Q: The target is the HTH cro/C1-type domain-containing protein from Sphingomonas.
Target: MANGQIVYIRRVANDDSAPNRIQELLDAQGMSQADLARVANVSFSALNKVIKGTRGLDQEWMRRLAPHLGVTPAELLPVEDNPLSLSKDEKALLARYRAADRGTKAQLARVTEALTGDTGKTDPKIQAA
Starting binder: VH: EVQLQQSGAELVKPGASVKLSCTASGFDLFYDYLHWVKQRPEQGLEWIGRIFLQLGDTKYDPKFQGKATITADTSSNTAYLQLSSLTSEDTAVYYCARTFTPSYWGQGTTLTVSS VL: DIVLTQSQKFMSTSVGDRVSVTCKASQNIGKRLAWYQQKPGQSPKALIYSASKRFSGVPDRFTGSGSGTDFTLTISNVQSEDLAEYFCQQTKGILYTFGGGTKLEIK

Computed backbone of the complex, before any changes:
């Protein structure tokens, strides 16, 4: 029973998918659920239910928890439910692209097209470089 | 891949100040804990403090209040440790480390305070 | 101001043995304790968080146990590369503290 403000998600016995990424991110931080409850100033009991999916992970929960886990609110969602989810390699590549000047960006675009294009031919200049 | 690259060794005179750096790659420093830890020869690890930019949170062990200043610059993804009024007691290796329980450590910076 | 005491400063063991490093907290810290390994000339490496949980990539011969005030890091089937200093560290307080360290020597 939710009106878009609180989403109650129950773990289904025949589905072993995690309802969110909170426990995964805790493990990466070396942080217990009790630690997160303390630093985010939330009830341990309420947090445990959100992590398990028996209490909804709403916008307010996401905004409160995400900073302490080193992620954006959207990144608390399972990868398949986050349309902007990027792999580690994709994040690194994007960061390098964003840091590059306009000329280098243009070169990266050209090399990317040449290497991934559907022509099946290899440009000698790209291979030599 | 997560890396913390620290600045090179420093040799400084007593009474001076020094600013050590720790540059992050593979993650955005804005969104995570960054700690500074001191280690003198044959002495254990001493936690100096931490910074967490998104929360505007900077904390220090009382022993380092007035001695240490932790700052960070998101444009360069770099954290800094400034140590003032240097004495021989400040001669040590200084580490930066990432995450709530510090689990990604820089290589350390050796600071020598000598006349 | 939480003080962590590692009563054994030095310990000696042999390859294949089981050894236990202890850490005592000055107050109840629940399970908010981490263990670190520092090999000579290297940065500390995190082994255990929340008293008993291993970080990714840490061999399962490293086992943490305890809660409250008394904590133990157990190394089973000790290997020659386990020659290091071991530190405990608490995460209960806003201010973190480390134990004094225990140097493990391999005979």
């Amino acid at each position: 029973m939710a009106n878009g403000q609180i989403v109650y998600i129950r773990r289904v016995a025949n589905d072993d998918s995690a309802p969110n990424r909170i426990q995964e991110l805790l493990d990466a931080q070396g942080m217990s659920q009790a630690d997160l409850a303390r630093v985010a100033n939330v009830s341990f009991s309420a947090l445990n239910k959100v992590i398990k999916g028996t209490r909804g992970l709403d916008q307010e929960w996401m905004r409160r928890l995400a900073p302490h886990l080193g992620v954006t609110p959207a990144e608390l969602l399972p990868v398949e439910d986050n349309p902007l989810s990027l792999s580690k390699d994709e994040k690194a590549l994007l960061a390098r692209y964003r840091a590059a000047d306009r000329g280098t960006k243009a070169q990266l675009a050209r090399v990317t097209e040449a290497l991934t294009g559907d022509t099946g031919k290899t440009d000698p200049k790209i291979q030599a470089a | 891949e997560v890396q913390l690259q620290q600045s090179g060794a420093e040799l400084v005179k007593p009474g001076a100040s020094v600013k050590l750096s720790c540059t992050a790659s593979g993650f955005d420093l804005f969104y995570d804990y960054l700690h500074w830890v001191k280690q003198r020869p044959e002495q254990g690890l001493e936690w100096i403090g931490r910074i967490f930019l998104q929360l505007g949170d900077t904390k220090y062990d009382p022993k380092f209040q007035g001695k240490a200043t932790i700052t960070a610059d998101t444009s360069s993804n770099t954290a800094y440790l400034q140590l003032s009024s240097l004495t021989s007691e400040d001669t040590a290796v200084y580490y930066c480390a990432r995450t709530f329980t510090p689990s990604y450590w820089g290589q350390g910076t050796t600071l020598t305070v000598s006349s | 101001d939480i003080v962590l005491t590692q009563s054994q400063k030095f310990m000696s063991t042999s390859v294949g043995d089981r050894v236990s490093v202890t850490c005592k907290a000055s107050q109840n810290i629940g399970k908010r304790l981490a263990w670190y390994q520092q090999k000579p000339g290297q940065s500390p490496k995190a082994l255990i968080y929340s008293a008993s949980k291993r970080f990714s990539g840490v061999p399962d011969r490293f086992t943490g146990s305890g809660s409250g005030t008394d904590f133990t890091l157990t190394i089973s089937n000790v290997q020659s590369e386990d020659l290091a200093e071991y530190f405990c560290q608490q995460t209960k307080g806003i201010l973190y503290t480390f134990g004094g360290g225990t140097k493990l020597e391999i005979k």
All structures here are modelled, and every change in binding is predicted, not measured.

Q: VH and VL are the antibody's heavy and light variable domains, each numbered sequentially. The first design pairs VH F100L with VL Y49S. F100, in CDR-H3, packs on the target's Q29, M31 and D35 and pairs with Q29 through backbone hydrogen bonds. Y49, a framework residue, hydrogen-bonds to the target's D27 and packs on D27 and G30. Does F100L + Y49S reduce predicted binding to the target?

A: Yes, the prediction is that it reduces it, so the starting binder stays the current lead. The model settles on no reliable placement for either new side chain. Both replacements remove an aromatic ring, which probably costs packing surface, but the pair can't show which loss matters more.

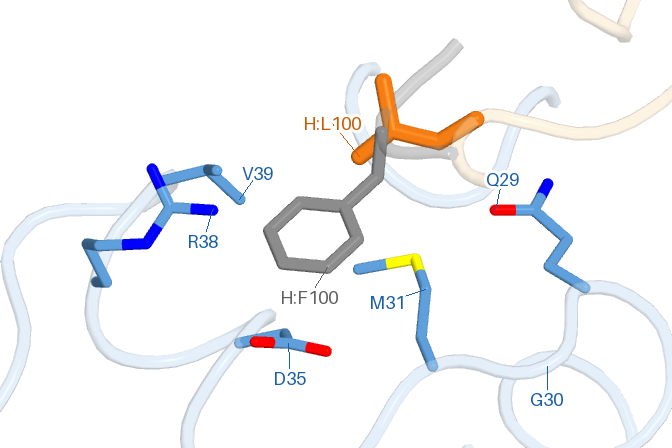
VH F100L near the target's Q29, M31 and D35, with the old side chain gray, the new one orange and the target's residues blue. Dashes in these pictures mark polar contacts in a single prediction; the description keeps to bonds found in a majority of the models.

Q: Next is VH D32E + T101V. D32, in CDR-H1, hydrogen-bonds to the target's Q29. T101, in CDR-H3, pairs with Q29 backbone to backbone, while its side chain hydrogen-bonds to the backbone of G30 and packs there. Describe the predicted binding consequence of this design.

A: None. The current lead stays. E32 still hydrogen-bonds to Q29, and V101 keeps the backbone pairing and the packing on G30, losing only the side chain's hydrogen bond. Glutamate keeps aspartate's charge, and valine is close to threonine in size, which may be why little changes.

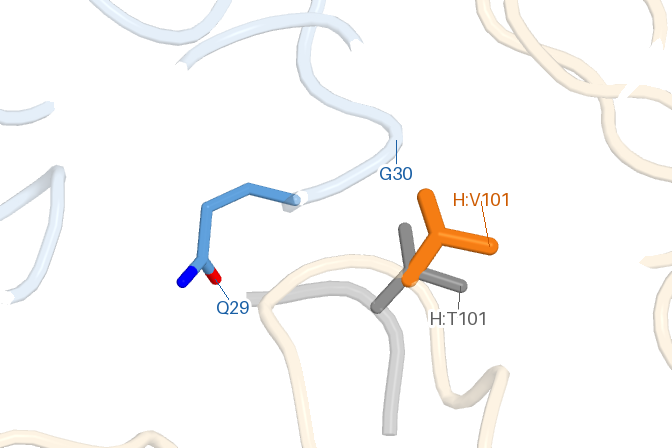
VH T101V beside the target's Q29 and G30.

Q: Now VH F100L returns, this time with VL Y49N. The old residues are the same F100, against Q29, M31 and D35, and the same Y49, against D27 and G30. I would like to ask, if you don't mind, whether this is bad news for the predicted binding of the binder.

A: Yes, it's predicted to be bad news, and the current lead is unchanged. Again neither new residue has contacts that can be trusted. Asparagine can form hydrogen bonds, as tyrosine can, but it has no ring to pack with. That may contribute, though F100L is present in both failures.

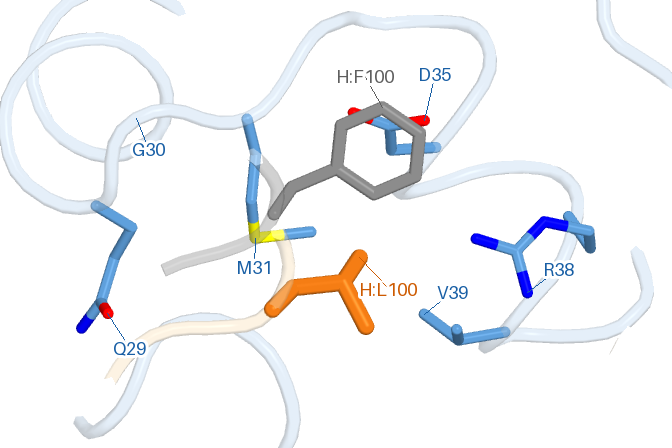
VH F100L at the target's Q29, M31 and D35, in the design that also carries VL Y49N.

Q: I'm deciding whether to order VH Y31L + F100R. Y31, in CDR-H1, packs on the target's G70, and F100 holds its place against Q29, M31 and D35. Is this design predicted to bind better or worse than the current lead?

A: Worse; predicted binding drops, and the lead stays. The model offers no dependable position for L31 or R100. Arginine brings a positive charge to a spot where a nonpolar ring was packing, with the target's own positive R38 nearby, so it is a plausible culprit. Y31L can't be cleared, however.

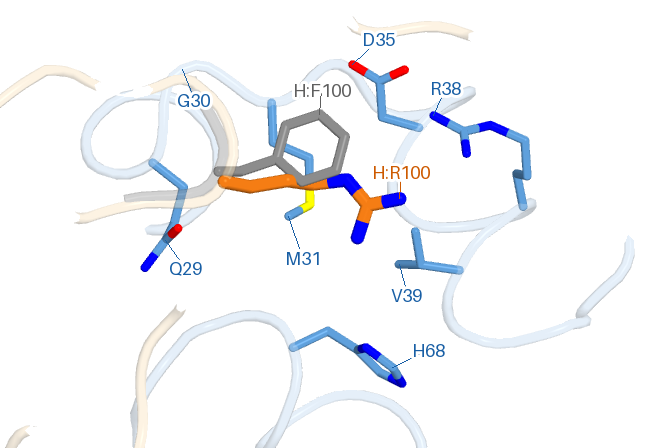
VH F100R laid onto the earlier design's pose, near the target's Q29, M31, D35 and R38.

Q: VH T99A is a single replacement in CDR-H3, where T99 packs on the target's Q29. Should I expect it to boost binding?

A: No, expect no real change, according to the prediction. The current lead stays. A99 still packs on Q29, so threonine's extra bulk and hydroxyl seem to add little here.

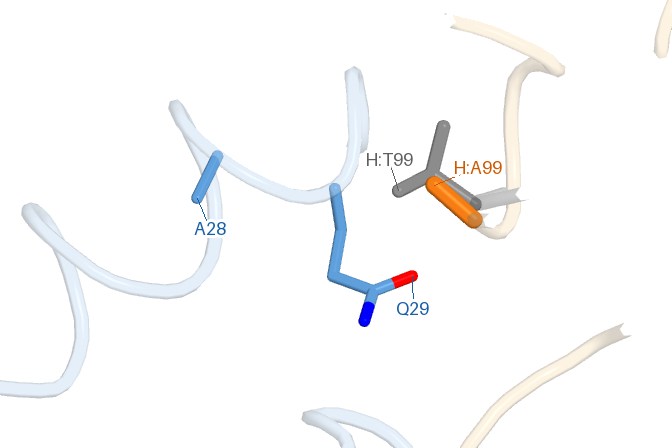
VH T99A beside the target's A28 and Q29.

Q: VL F55Y adds just a hydroxyl to a ring in CDR-L2. F55 packs on the target's G30. Does F55Y reduce predicted binding to the target?

A: Yes, it is predicted to reduce it, and the current lead stays. The modelled interface is too uncertain to show what Y55 does. The hydroxyl makes the ring larger and more polar, and that may suit this packing site less well.

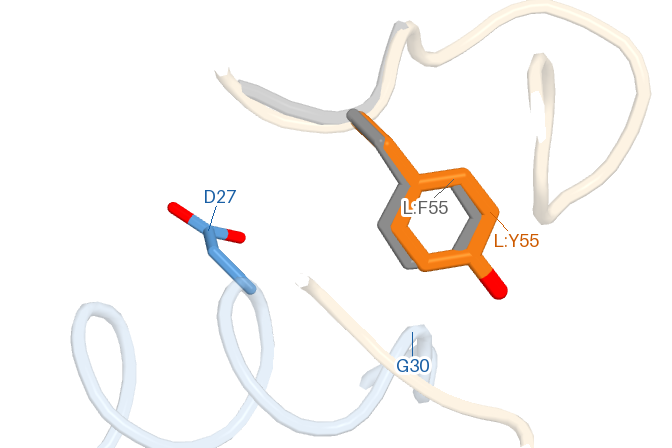
VL F55Y laid onto the earlier design's pose, near the target's D27 and G30.

Q: The next design is VH F100W + S103R, both in CDR-H3. F100 packs on the target's Q29, M31 and D35 and has its backbone bonds to Q29. S103 only grazes A28. Describe the predicted binding consequence.

A: Improvement. Both replacements carry forward in the new current lead. W100 keeps every contact F100 had, extends its packing to V39 and adds a hydrogen bond to D35, while R103 merely grazes A28. Tryptophan's larger ring, which also carries an N–H group, fits those gains, but R103's share is not isolated.

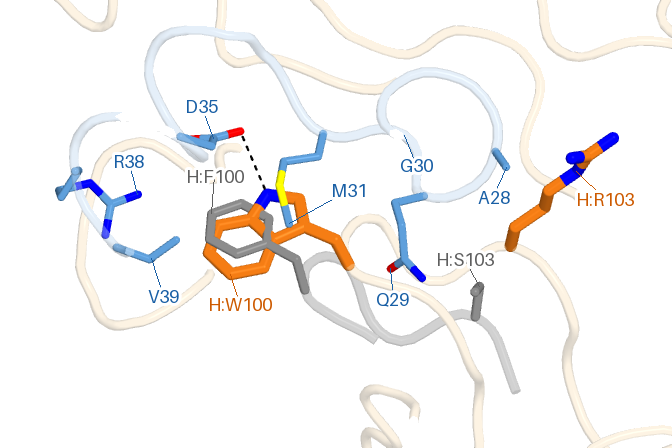
VH F100W and S103R near the target's A28, Q29, D35 and V39.

Q: VH F27L + D32E comes next, both in CDR-H1. F27 has no steady contact with the target, and D32 hydrogen-bonds to Q29. I would like to ask, if you don't mind, whether this is bad news for predicted binding.

A: Yes, very bad news: a large predicted loss. The current lead stays. Neither new residue is placed with confidence. D32E was neutral alongside T101V in the earlier lead, so suspicion leans towards F27L, perhaps because F27 supports the loop from within. The contacts themselves don't explain the result.

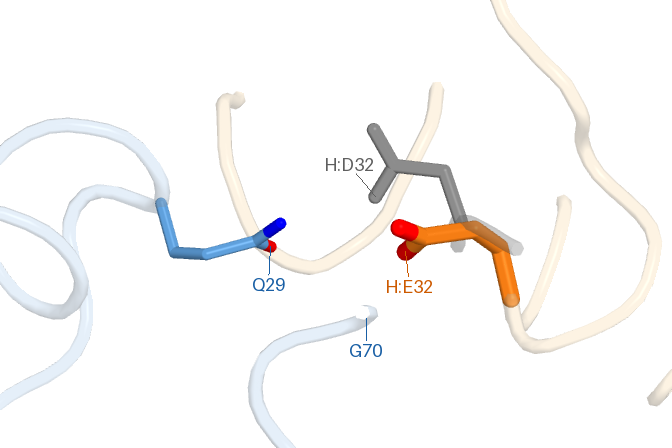
VH D32E laid onto the earlier design's pose, near the target's Q29 and G70.

Q: I'm deciding whether to order VH F52L. In the current lead F52, in CDR-H2, lies only lightly against the target's P67, H68 and G70. Is it predicted to bind better or worse?

A: Better; predicted binding improves, and L52 joins the current lead. L52 itself still touches P67 and H68 only lightly. The gains are elsewhere: VH Y33 now packs on and hydrogen-bonds to H68, and R103's side chain hydrogen-bonds to the backbone of A28, while VH L55 loses its packing on H68. Perhaps the smaller leucine leaves Y33 more room.

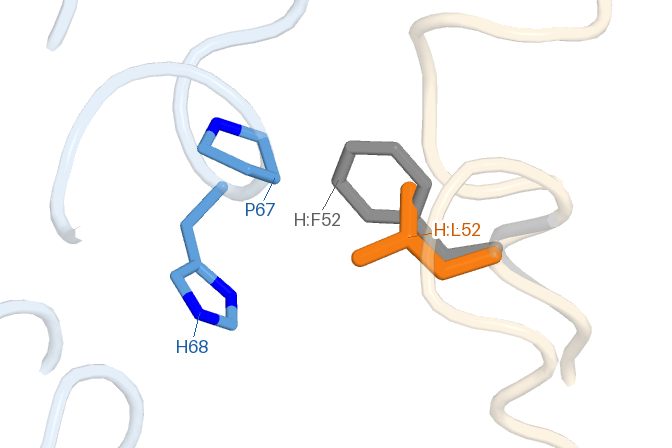
VH F52L by the target's P67 and H68, with the old binder laid onto the new pose.

Q: VH T101A returns to a CDR-H3 position already tried. T101 has its backbone pairing with the target's Q29, and its side chain hydrogen-bonds to the backbone of G30 and packs on that residue. Should I expect a boost?

A: No, expect a steep decline, by the prediction. The current lead stays. No trustworthy contacts remain to be read for A101. Valine held up here in an earlier lead without the side chain's hydrogen bond, so the missing bulk against G30 may matter more than the missing hydroxyl.

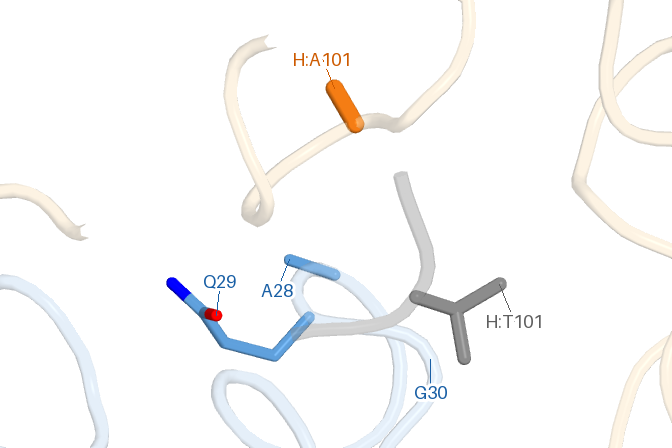
VH T101A laid onto the earlier design's pose, near the target's A28, Q29 and G30.

Q: VH L55T changes CDR-H2, where L55 packs on the target's P67. Does it reduce predicted binding?

A: Yes, by a large margin, so the current lead stays. The model gives T55 no clear position. Threonine is smaller and more polar than leucine, probably a poor exchange against a nonpolar proline.

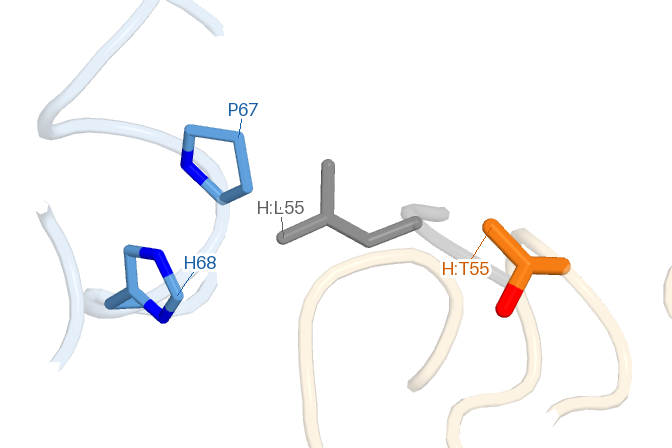
VH L55T laid onto the earlier design's pose, near the target's P67 and H68.

Q: VH Q54W + W100L joins a CDR-H2 replacement to one in CDR-H3. Q54 packs on the target's P67. W100 packs on Q29, M31, D35 and V39, hydrogen-bonds to D35 and has its backbone bonds to Q29. Describe the predicted binding consequence.

A: Decline, and a large one. The current lead stays. Neither W54 nor L100 gets a reliable placement. Leucine at 100 gives up both the aromatic ring and the hydrogen bond to D35, a likely cost, but Q54W is untested alone and could share the blame.

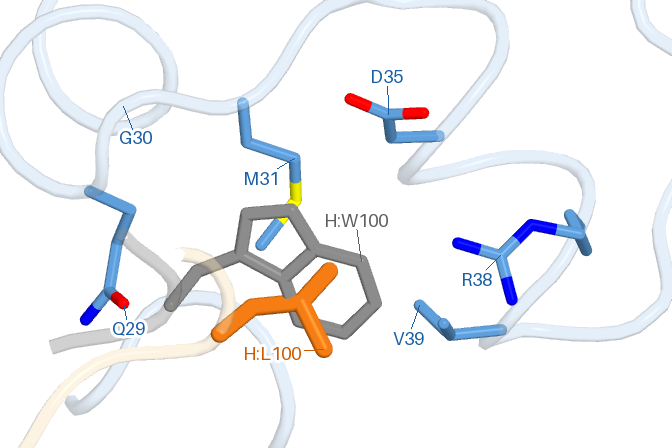
VH W100L near the target's Q29, M31, D35 and V39.

Q: VL I94D puts an acid in CDR-L3, where I94 has no steady contact with the target. I would like to ask, if you don't mind, whether it is bad news for predicted binding.

A: No, it's predicted to be good news, and D94 joins the current lead. It forms a salt bridge with the target's R38. Opposite charges attract, so an idle position probably becomes a useful one.

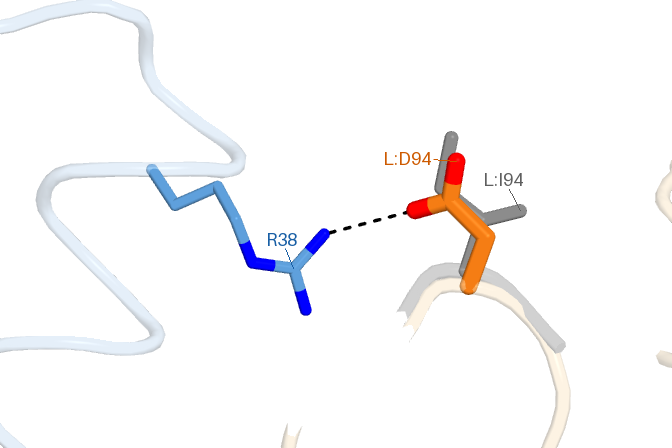
VL I94D facing the target's R38.

Q: I'm deciding whether to order VH R103A + VL F55M. R103's side chain hydrogen-bonds to the backbone of the target's A28, and F55 packs on G30. Is this predicted to bind better or worse than the current lead?

A: Far worse, so the lead stays. The model is unsure where both new residues sit. Alanine can't make R103's side-chain hydrogen bond, and methionine lacks F55's ring. Either loss could contribute, and the pair doesn't separate them.

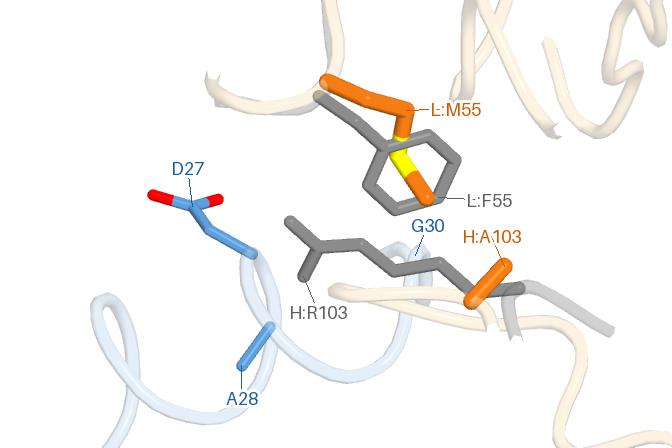
VL F55M and VH R103A laid onto the earlier design's pose, near the target's D27, A28 and G30.

Q: The last design is VH D32Q + VL R32H. VH D32 hydrogen-bonds to the target's Q29. VL R32, in CDR-L1, forms a salt bridge with D35. Should I expect a boost in binding?

A: Yes, a boost is predicted, and both replacements carry forward. The side chain of VH Q32 now hydrogen-bonds to the backbone of G70, and VL H32 hydrogen-bonds to D35. VL G93 gains a backbone hydrogen bond to R38, while VH R103 loses its bond to A28. Swapping arginine for histidine may also ease repulsion with nearby R38, but the two replacements' effects can't be told apart.

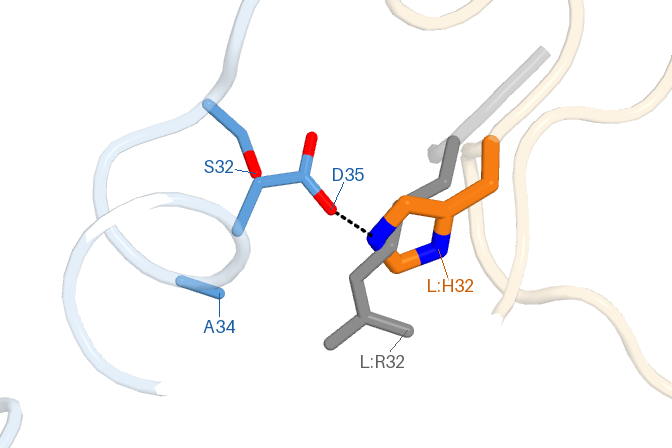
VL R32H near the target's S32, A34 and D35.

Q: Which design finishes as the overall best?

A: That last one. It carries VH D32Q, F52L, F100W and S103R with VL R32H and I94D, and is predicted to bind far better than the starting binder.
Final binder: VH: EVQLQQSGAELVKPGASVKLSCTASGFDLFYQYLHWVKQRPEQGLEWIGRILLQLGDTKYDPKFQGKATITADTSSNTAYLQLSSLTSEDTAVYYCARTWTPRYWGQGTTLTVSS VL: DIVLTQSQKFMSTSVGDRVSVTCKASQNIGKHLAWYQQKPGQSPKALIYSASKRFSGVPDRFTGSGSGTDFTLTISNVQSEDLAEYFCQQTKGDLYTFGGGTKLEIK

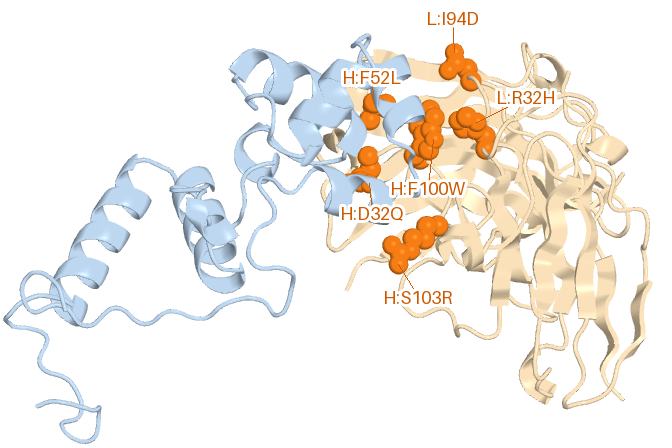
The whole final complex, target pale blue and binder pale orange, with the side chains that differ from the start as orange spheres.

Q: What does this target want from a binder?

A: The predictions favor a large aromatic at VH 100, packed on the target's Q29, M31, D35 and V39. Tryptophan looks best, and leucine and arginine are best avoided, though each was tried only alongside another replacement. Next to it, VH 101 needs some bulk against G30: threonine or valine, not alanine. VH 99 is more forgiving.

Around P67 and H68, they favor leucine at VH 55 rather than threonine, and leucine over phenylalanine at VH 52, with Y33 reaching H68. At VH 32, a polar side chain that can hydrogen-bond to the target seems right, and glutamine is part of the best design. F27 is probably worth keeping despite having no steady contact.

On the light chain, phenylalanine at VL 55 is favored against G30; tyrosine is predicted to be worse, and methionine fails in a pair. Y49, which meets D27 and G30, is safest left alone, though its replacements were never tested apart from F100L. The target's charges deserve matching: an acid at VL 94 for R38, and a hydrogen-bonding partner at VL 32 for D35, where histidine is promising but not isolated. Arginine at VH 103 is in the best design, but its own value remains unclear.